# Computed Substitutions in a Minibinder Against a TIGR02265 Family Protein

Target, a TIGR02265 family protein from Archangiaceae: MSDTPLIFNHTIQGFFARAFPAGVPEALKQQLRASGVDLDKPFLPAYPVETWSRCIELSAPFVFPDENPQDAWHKLGERMIDGYQETMIGRAMFATLRLLGPRRMLQRSRKNFRSGNNYTDVVLSDVSPTEMDLWFNETQEVLRHFVAGIVLAGMRVGGAEQPHVDVLRTDARGITYRASWAQKS

Starting binder, 64 residues: MDFLEKLLKNASDKDDKLAVSFLEPLMKGMSEKEKEVISKFLYAIFTDDEDSDDYFFEFFRFIA

Here is the predicted structure of the unmutated complex.
């Protein structure tokens, strides 16, 4: 009765547009084709989560060649969000979203992620006025780092000062992050 | 622009109302479809409307 985990095509399209604003190198396109993703053709409606994980893994050394893989995956997650600052619509949206606040942004995590995939669940726990724990049903190592980056950047978009995302624990079914930020002065 | 007006009416904070009021001039250069998608998303994300999943999906598909 469980659904096959799928990533919707617009999520993948948005990722490559944000990670490679000057265009995706041909060498990377060739590696992606070998993994079942052809950037030069219309996308399928959705792709298996393992294919998505591979897209990120292959992209990382092209975007951040001097970073260790885990840090590069995290930074790609940040880039997926932060890249919209280079668009007029994104700048307008980010100006408004700063008033949402990091707490409300984190509370919207399930809806935000489910807009791009069919499988994400999030369980939140309030820890303090400036801290929340988030459990995600994410099992792919690459995506665990990538998601941490998205959460970090989302908090920043939502107006957080000095946002942090730490891993508290992992298990076979998911990962728990602690999200924290500074109190406004 | 129905959703921006709803957001202003439902804003619980002066800063939320101010942010929405600054957004309206920026949206004047957008097409009617762009305004609709963005307004629905902003309404949904600020109010956490239970029936808003389609607004999130349409927004992220639109900005891809």
């Amino acid at each position: 009765m469980s659904d096959t985990p799928l990533i919707f095509n617009h999520t993948i399209q948005g990722f490559f547009a944000r990670a490679f604003p000057a265009g995706v190198p041909e060498a990377l396109k060739q590696q992606l084709r070998a993994s079942g993703v052809d950037l030069d053709k219309p996308f399928l409606p959705a792709y298996p989560v393992e294919t998505w994980s591979r897209c990120i893994e292959l992209s990382a050394p092209f975007v951040f060649p001097d970073e260790n893989p885990q840090d590069a995956w995290h930074k790609l997650g940040e880039r997926m969000i932060d890249g919209y600052q280079e668009t007029m619509i994104g700048r307008a949206m980010f100006a408004t979203l700063r008033l949402l606040g990091p707490r409300r942004m984190l509370q919207r995590s399930r809806k935000n992620f489910r807009s791009g995939n069919n499988y994400t669940d999030v369980v939140l726990s309030d820890v303090s006025p400036t801290e929340m724990d988030l459990w995600f049903n994410e099992t792919q190592e690459v995506l665990r780092h990538f998601v941490a980056g998205i959460v970090l950047a989302g908090m920043r978009v939502g107006g957080a000062e000095q946002p942090h995302v730490d891993v508290l624990r992992t298990d076979a079914r998911g990962i728990t992050y602690r999200a924290s930020w500074a109190q406004k002065s | 622009m129905d959703f921006l007006e709803k957001l202003l009416k439902n804003a619980s904070d002066k800063d939320d109302k101010l942010a929405v009021s600054f957004l309206e001039p920026l949206m004047k250069g957008m097409s009617e479809k762009e305004k609709e998608v963005i307004s629905k998303f902003l309404y949904a994300i600020f109010t956490d409307d239970e029936d808003s999943d389609d607004y999130f999906f349409e927004f992220f598909r639109f900005i891809a």

Every gain, loss or absence of change in binding described here is a computational estimate, and the structures are models too; nothing has been measured.

The modelled site lies mostly on target helices. Its centre is nonpolar, with Ile89, Ala92, Met93, Leu97, Leu99 and Leu100, joined by Thr96. Along one side run the basic residues Arg104, Arg108 and Lys111, with Asn112 and Ser115 beyond them. Phe8, His10, Arg18 and Tyr84 complete the surface. The binder meets it with three helices and the loop before the last one. Below, "the template" is the best design so far, and each mutant is compared with it.

## 1. D48Y

The D48Y mutant is predicted to be a weaker binder than the template. Binder Asp48, in the loop before the last helix, forms salt bridges with target Arg108 and Lys111. Tyr48 still packs against both, but it carries no negative charge, which probably accounts for the loss. Binder Asp16 also loses its salt bridge with Arg104. The template is unchanged.

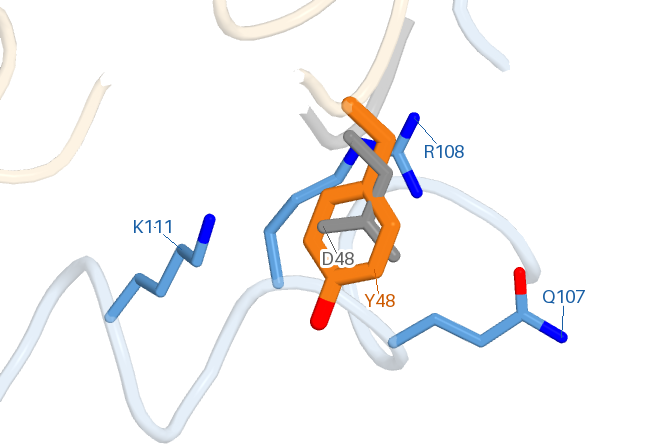
Close-up of D48Y, with the old side chain gray, the new one orange, and target residues Gln107, Arg108 and Lys111 blue. These views use one predicted model apiece and draw its polar contacts as dashes; the text counts only contacts that most of the models share.

## 2. F56I

Predicted change in binding for F56I: an increase. Binder Phe56, on the last helix, packs against target Lys111 and Asn112; Ile56 keeps Lys111 and exchanges Asn112 for Ser115. Nearby, binder Phe60 now reaches Tyr84, and the backbone of binder Ile63 hydrogen-bonds to Arg18. The smaller side chain may let this helix settle more closely. Ile56 is carried forward.

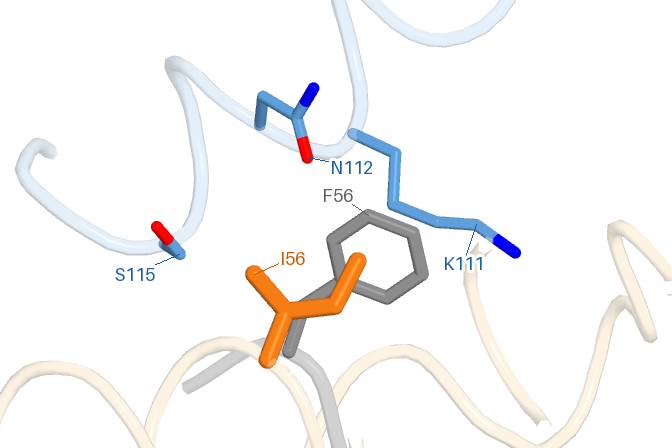
Close-up of F56I with target residues Lys111, Asn112 and Ser115.

## 3. F46H

F46H, applied to the template, is modelled to yield a looser binder of the target. Binder Phe46, on the third helix, packs against target Thr96, Leu99 and Leu100. His46 keeps only Leu100, and its backbone hydrogen bond moves from Arg108 to Arg104. A likely reason is that histidine is smaller and more polar than phenylalanine, a poor exchange beside leucines. Phe46 stays.

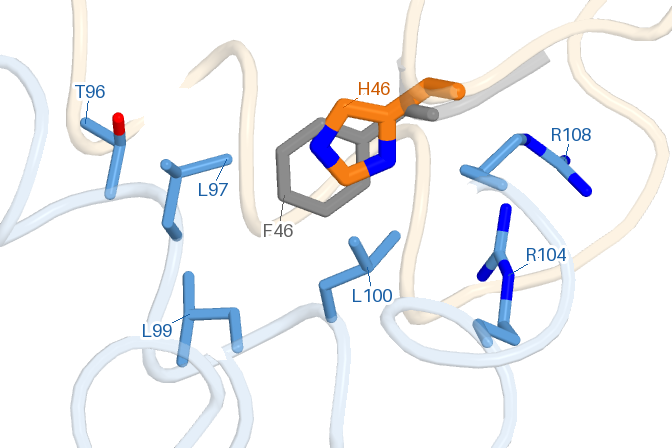
Close-up of F46H with target residues Thr96, Leu97, Leu99, Leu100, Arg104 and Arg108.

## 4. L26M + E34Y + I63V

Swapped into the template, L26M + E34Y + I63V is expected to impair binding. The contacts do not show why. Met26 still packs against target Ala92 and adds Ala95; Tyr34 keeps the Ile89 contact made by Glu34; Val63 keeps its packing on Tyr84 and Ile89 and its backbone hydrogen bond to Arg18. The three substitutions cannot be separated, and none is kept.

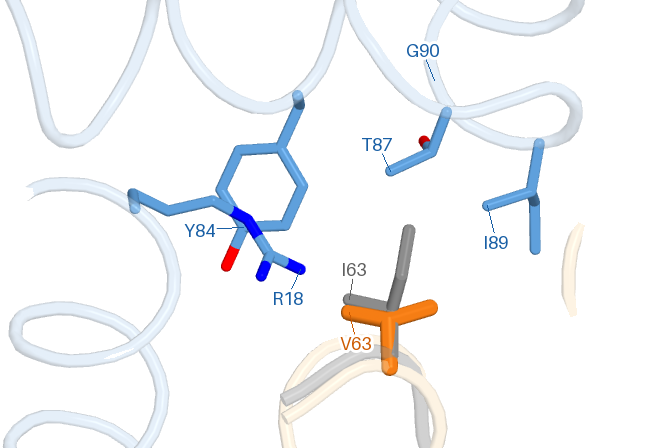
Close-up of I63V with target residues Arg18, Tyr84, Thr87, Ile89 and Gly90.

## 5. R61L

The R61L mutant is predicted to be a weaker binder than the template. Binder Arg61, on the last helix, packs against target His10, and so does Leu61, so the direct contact does not explain the result. The differences lie elsewhere: binder Glu34 and Phe62 lose Ile89, and Phe46 loses Leu99. Arg61 stays in the template.

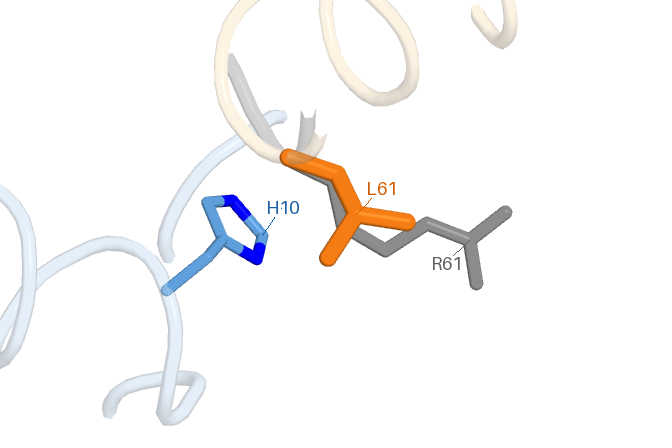
Close-up of R61L with target residue His10.

## 6. S21K + I56T + I63M

Predicted change in binding for S21K + I56T + I63M: an increase. Thr56 keeps the packing on target Lys111 and adds a hydrogen bond to Ser115, which isoleucine's side chain cannot form. Met63 retains the contacts of Ile63 and extends to Thr87. Residue 21, on the second helix, has no steady target contact as either serine or lysine. The new polar contact plausibly helps, but the gain belongs to the group. All three substitutions are carried forward.

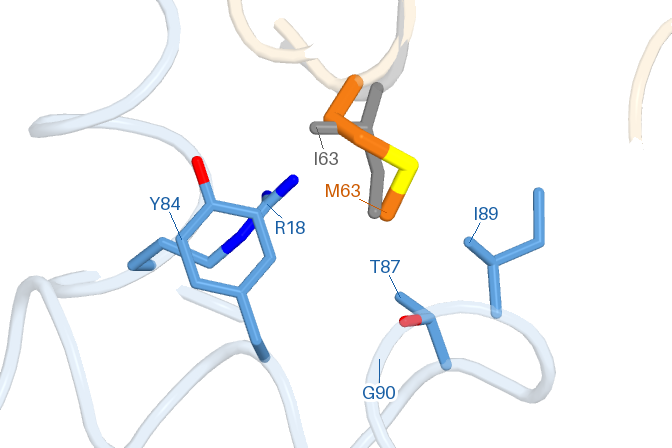
Close-up of I63M with target residues Arg18, Tyr84, Thr87, Ile89 and Gly90.

## 7. D49V + F59E

D49V + F59E, applied to the template, is modelled to yield a much looser binder of the target. In the template, the backbone of binder Asp49 hydrogen-bonds to target Lys111, while Phe59 packs against Met93. The mutant's placement on the target is too uncertain for its contacts to be read. A charged glutamate facing nonpolar Met93 is a plausible contributor, though the pair was not split. The template is unchanged.

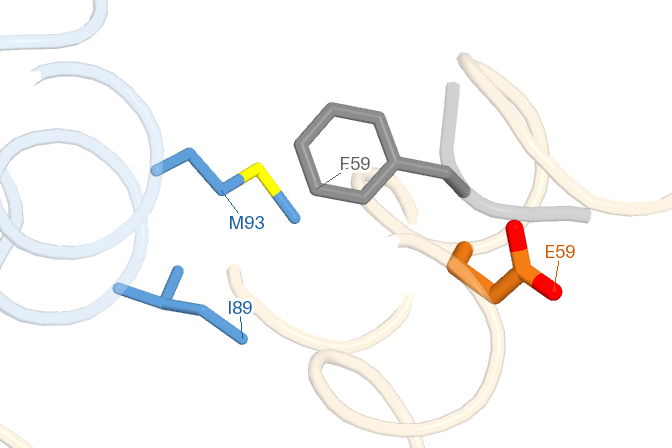
Close-up of F59E with target residues Ile89 and Met93.

## 8. D16S

Swapped into the template, D16S is expected to impair binding. Binder Asp16, on the second helix, forms a salt bridge with target Arg104. Ser16 has no steady contact with the target. Loss of the negative charge opposite an arginine is the likely reason, and a new hydrogen bond from binder Thr56 to Arg108 does not make up for it. Asp16 stays.

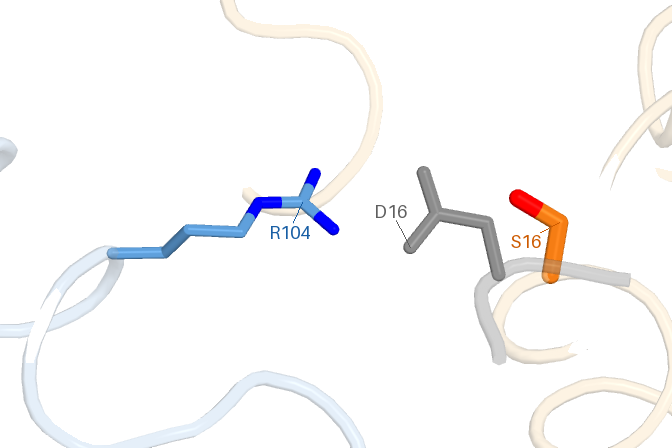
Close-up of D16S with target residue Arg104.

## 9. A19R + I45V + D48G

The A19R + I45V + D48G mutant is predicted to be a weaker binder than the template. Gly48 retains only a marginal contact with target Lys111, and both salt bridges of Asp48 disappear. Arg19 hydrogen-bonds to the backbone of Leu99 but brings its positive charge close to Arg104. Val45 keeps the packing on Leu100 and Arg108 without the backbone hydrogen bond to Arg108. The less favorable charge pattern probably matters, but the shares are unknown. None of the three is kept.

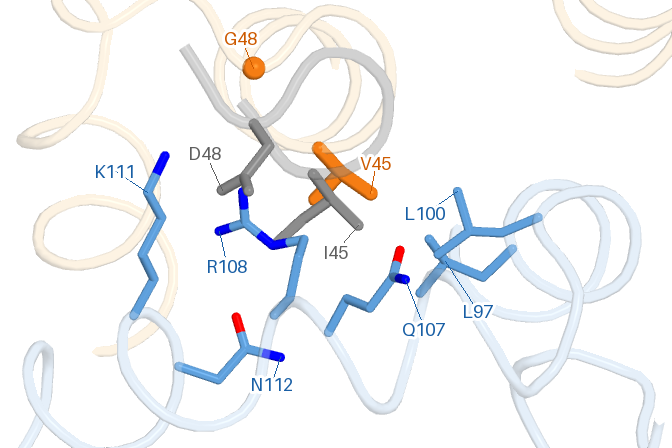
Close-up of I45V and D48G with target residues Leu97, Leu100, Gln107, Arg108, Lys111 and Asn112.

## 10. R61S

Predicted change in binding for R61S: a large decrease. Ser61 still packs against target His10, as Arg61 does. Away from the substitution, the backbones of binder Phe46 and Asp49 lose hydrogen bonds to Arg108 and Lys111, respectively. These shifts accompany the loss but do not clearly explain its size. Arg61 remains.

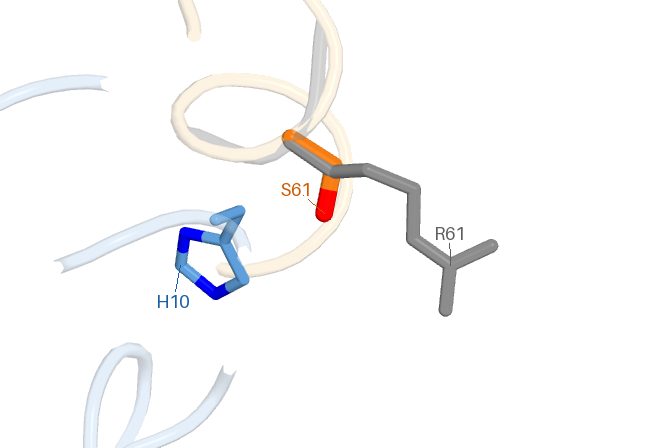
Close-up of R61S with target residue His10.

## 11. F46L + D48V + F60L

F46L + D48V + F60L, applied to the template, is modelled to yield a much looser binder of the target. Leu46 loses all of Phe46's packing on target Thr96, Leu99 and Leu100, keeping just a backbone hydrogen bond to Arg104. Val48 has no steady contact where Asp48 forms two salt bridges. Leu60 keeps Ser115 but trades Tyr84 for His10. Losing aromatic bulk and negative charge together fits the large drop, without assigning it to one position. The template is unchanged.

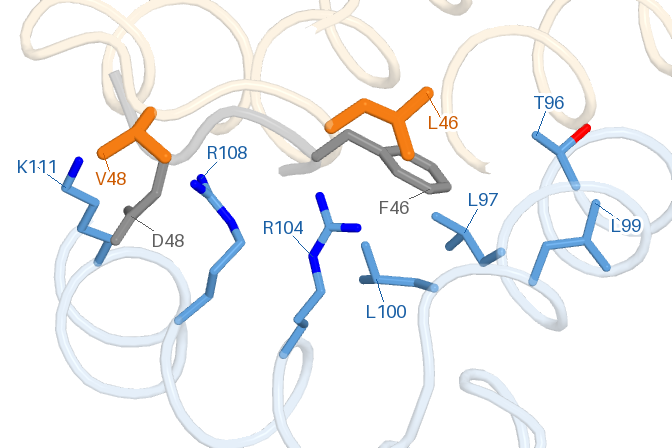
Close-up of F46L and D48V with target residues Thr96, Leu97, Leu99, Leu100, Arg104, Arg108 and Lys111.

## 12. A19M + F22L + F62M

Swapped into the template, A19M + F22L + F62M is expected to impair binding. On the second helix, Ala19 and Phe22 pack against target Leu99 and Ala95; Met19 and Leu22 have no steady contact. Met62, on the last helix, still packs against Ile89. The lost nonpolar contacts are a reasonable explanation, though the group was not separated. None is kept.

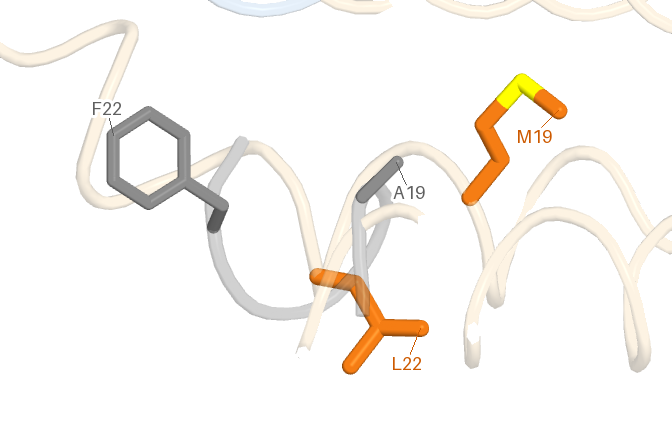
Close-up of A19M and F22L, with the old binder laid onto the new pose; no target residue is close enough to be drawn.

## 13. D15A + M30F

The D15A + M30F mutant is predicted to be a stronger binder than the template. Binder Asp15, on the second helix, only grazes target Leu99, whereas Ala15 packs against it. In the following loop, Phe30 keeps Met30's contacts with Met88 and Ile89 and adds Ala92. Both changes place nonpolar side chains against nonpolar residues, which probably helps; their separate effects are unknown. Both are carried forward.

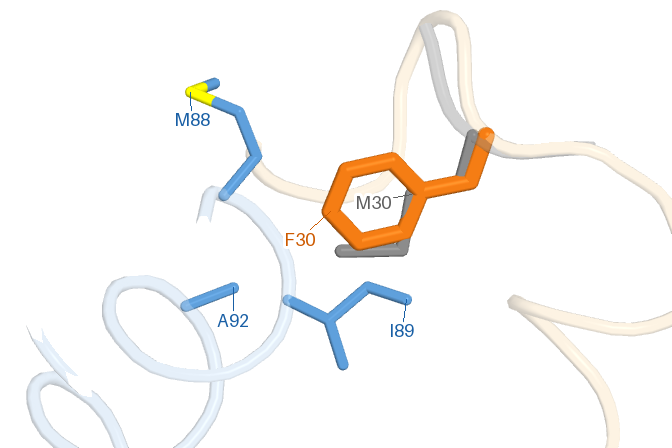
Close-up of M30F with target residues Met88, Ile89 and Ala92.

## 14. F22L + I45V + R61V

Predicted change in binding for F22L + I45V + R61V: a decrease. The packing is largely preserved: Leu22 on target Leu99, Val45 on Leu100 and Arg108, and Val61 on His10. Val45 lacks the backbone hydrogen bond to Arg108 that Ile45 makes, and binder Asp49 loses its own to Lys111. These losses may contribute, but the contacts do not single out a cause. The template is unchanged.

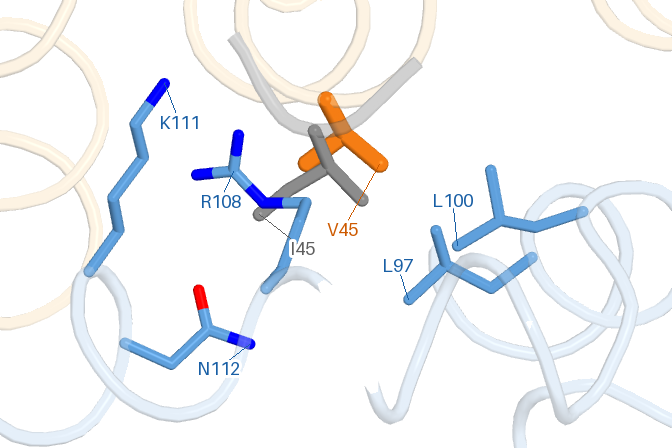
Close-up of I45V with target residues Leu97, Leu100, Arg108, Lys111 and Asn112.

## 15. A19E + L26I

A19E + L26I, applied to the template, is modelled to yield a much looser binder of the target. Glu19 has no steady contact, and Ile26 only grazes target Ala92 and Thr96, where Leu26 packs firmly on Ala92. Binder Asp13 and Asp16 also lose their salt bridges with Arg104. That lost charge pairing fits the large drop, but which substitution causes it is unclear. Ala19 and Leu26 stay.

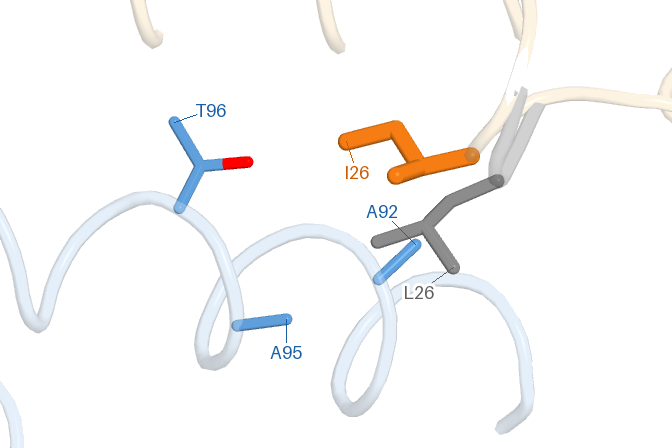
Close-up of L26I with target residues Ala92, Ala95 and Thr96.

## 16. A15E + T56S + F59P

Swapped into the template, A15E + T56S + F59P is expected to impair binding severely. The template packs Ala15 on target Leu99 and Phe59 on Met93, and its Thr56 hydrogen-bonds to Ser115. No reliable placement emerges for the mutant, so its contacts cannot be compared. Proline generally disrupts helices, and residue 59 lies in one, making F59P a plausible contributor but not a proven one. None is kept.

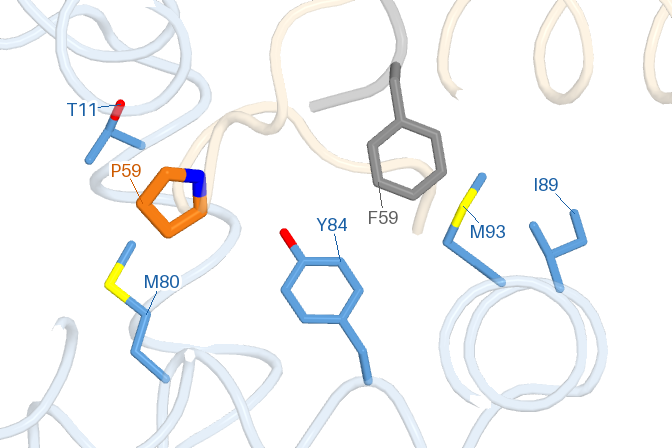
Close-up of F59P, with the mutant laid onto the earlier design's pose, and target residues Thr11, Met80, Tyr84, Ile89 and Met93.

## Final design

The best design is the template from mutant 13. It differs from the starting binder by D15A, S21K, M30F, F56T and I63M, and is predicted to bind far more strongly.

Final binder: MDFLEKLLKNASDKADKLAVKFLEPLMKGFSEKEKEVISKFLYAIFTDDEDSDDYTFEFFRFMA

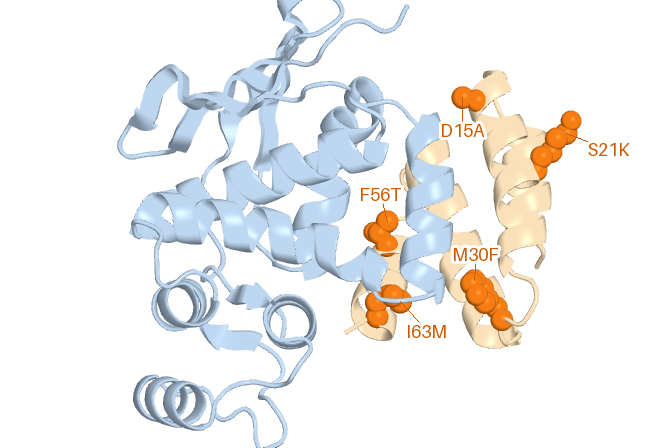
The whole final complex, with the target pale blue, the binder pale orange, and side chains that differ from the start shown as orange spheres.

## What this target wants from a binder

The predictions favor negative charge facing the target's basic residues. Asp16 pairs with Arg104, and Asp48 with Arg108 and Lys111; replacing either alone weakens predicted binding. Added positive charge near Arg104 is best avoided, although A19R was tested only in a group.

They also favor a large aromatic at position 46, against Thr96, Leu99 and Leu100. Histidine alone is worse there, and leucine appears in a much weaker group. Phe59, facing Met93, is best left alone, since both mutants that alter it lose their reliable placement, though each carries other changes. Small Ala15 and aromatic Phe30 suit the nonpolar surface, on the evidence of one joint gain.

At position 56, isoleucine improves on phenylalanine, and threonine, which can hydrogen-bond to Ser115, arrives with a further grouped gain. Met63 belongs to that same group, while Val63 appears in a weaker one. Arg61 is worth keeping: leucine and serine are each worse alone, even though the contact with His10 survives and the reason remains unclear. Substitutions at Ala19, Phe22, Leu26 and Ile45 occur only in weaker groups, so caution there is sensible but less firmly supported.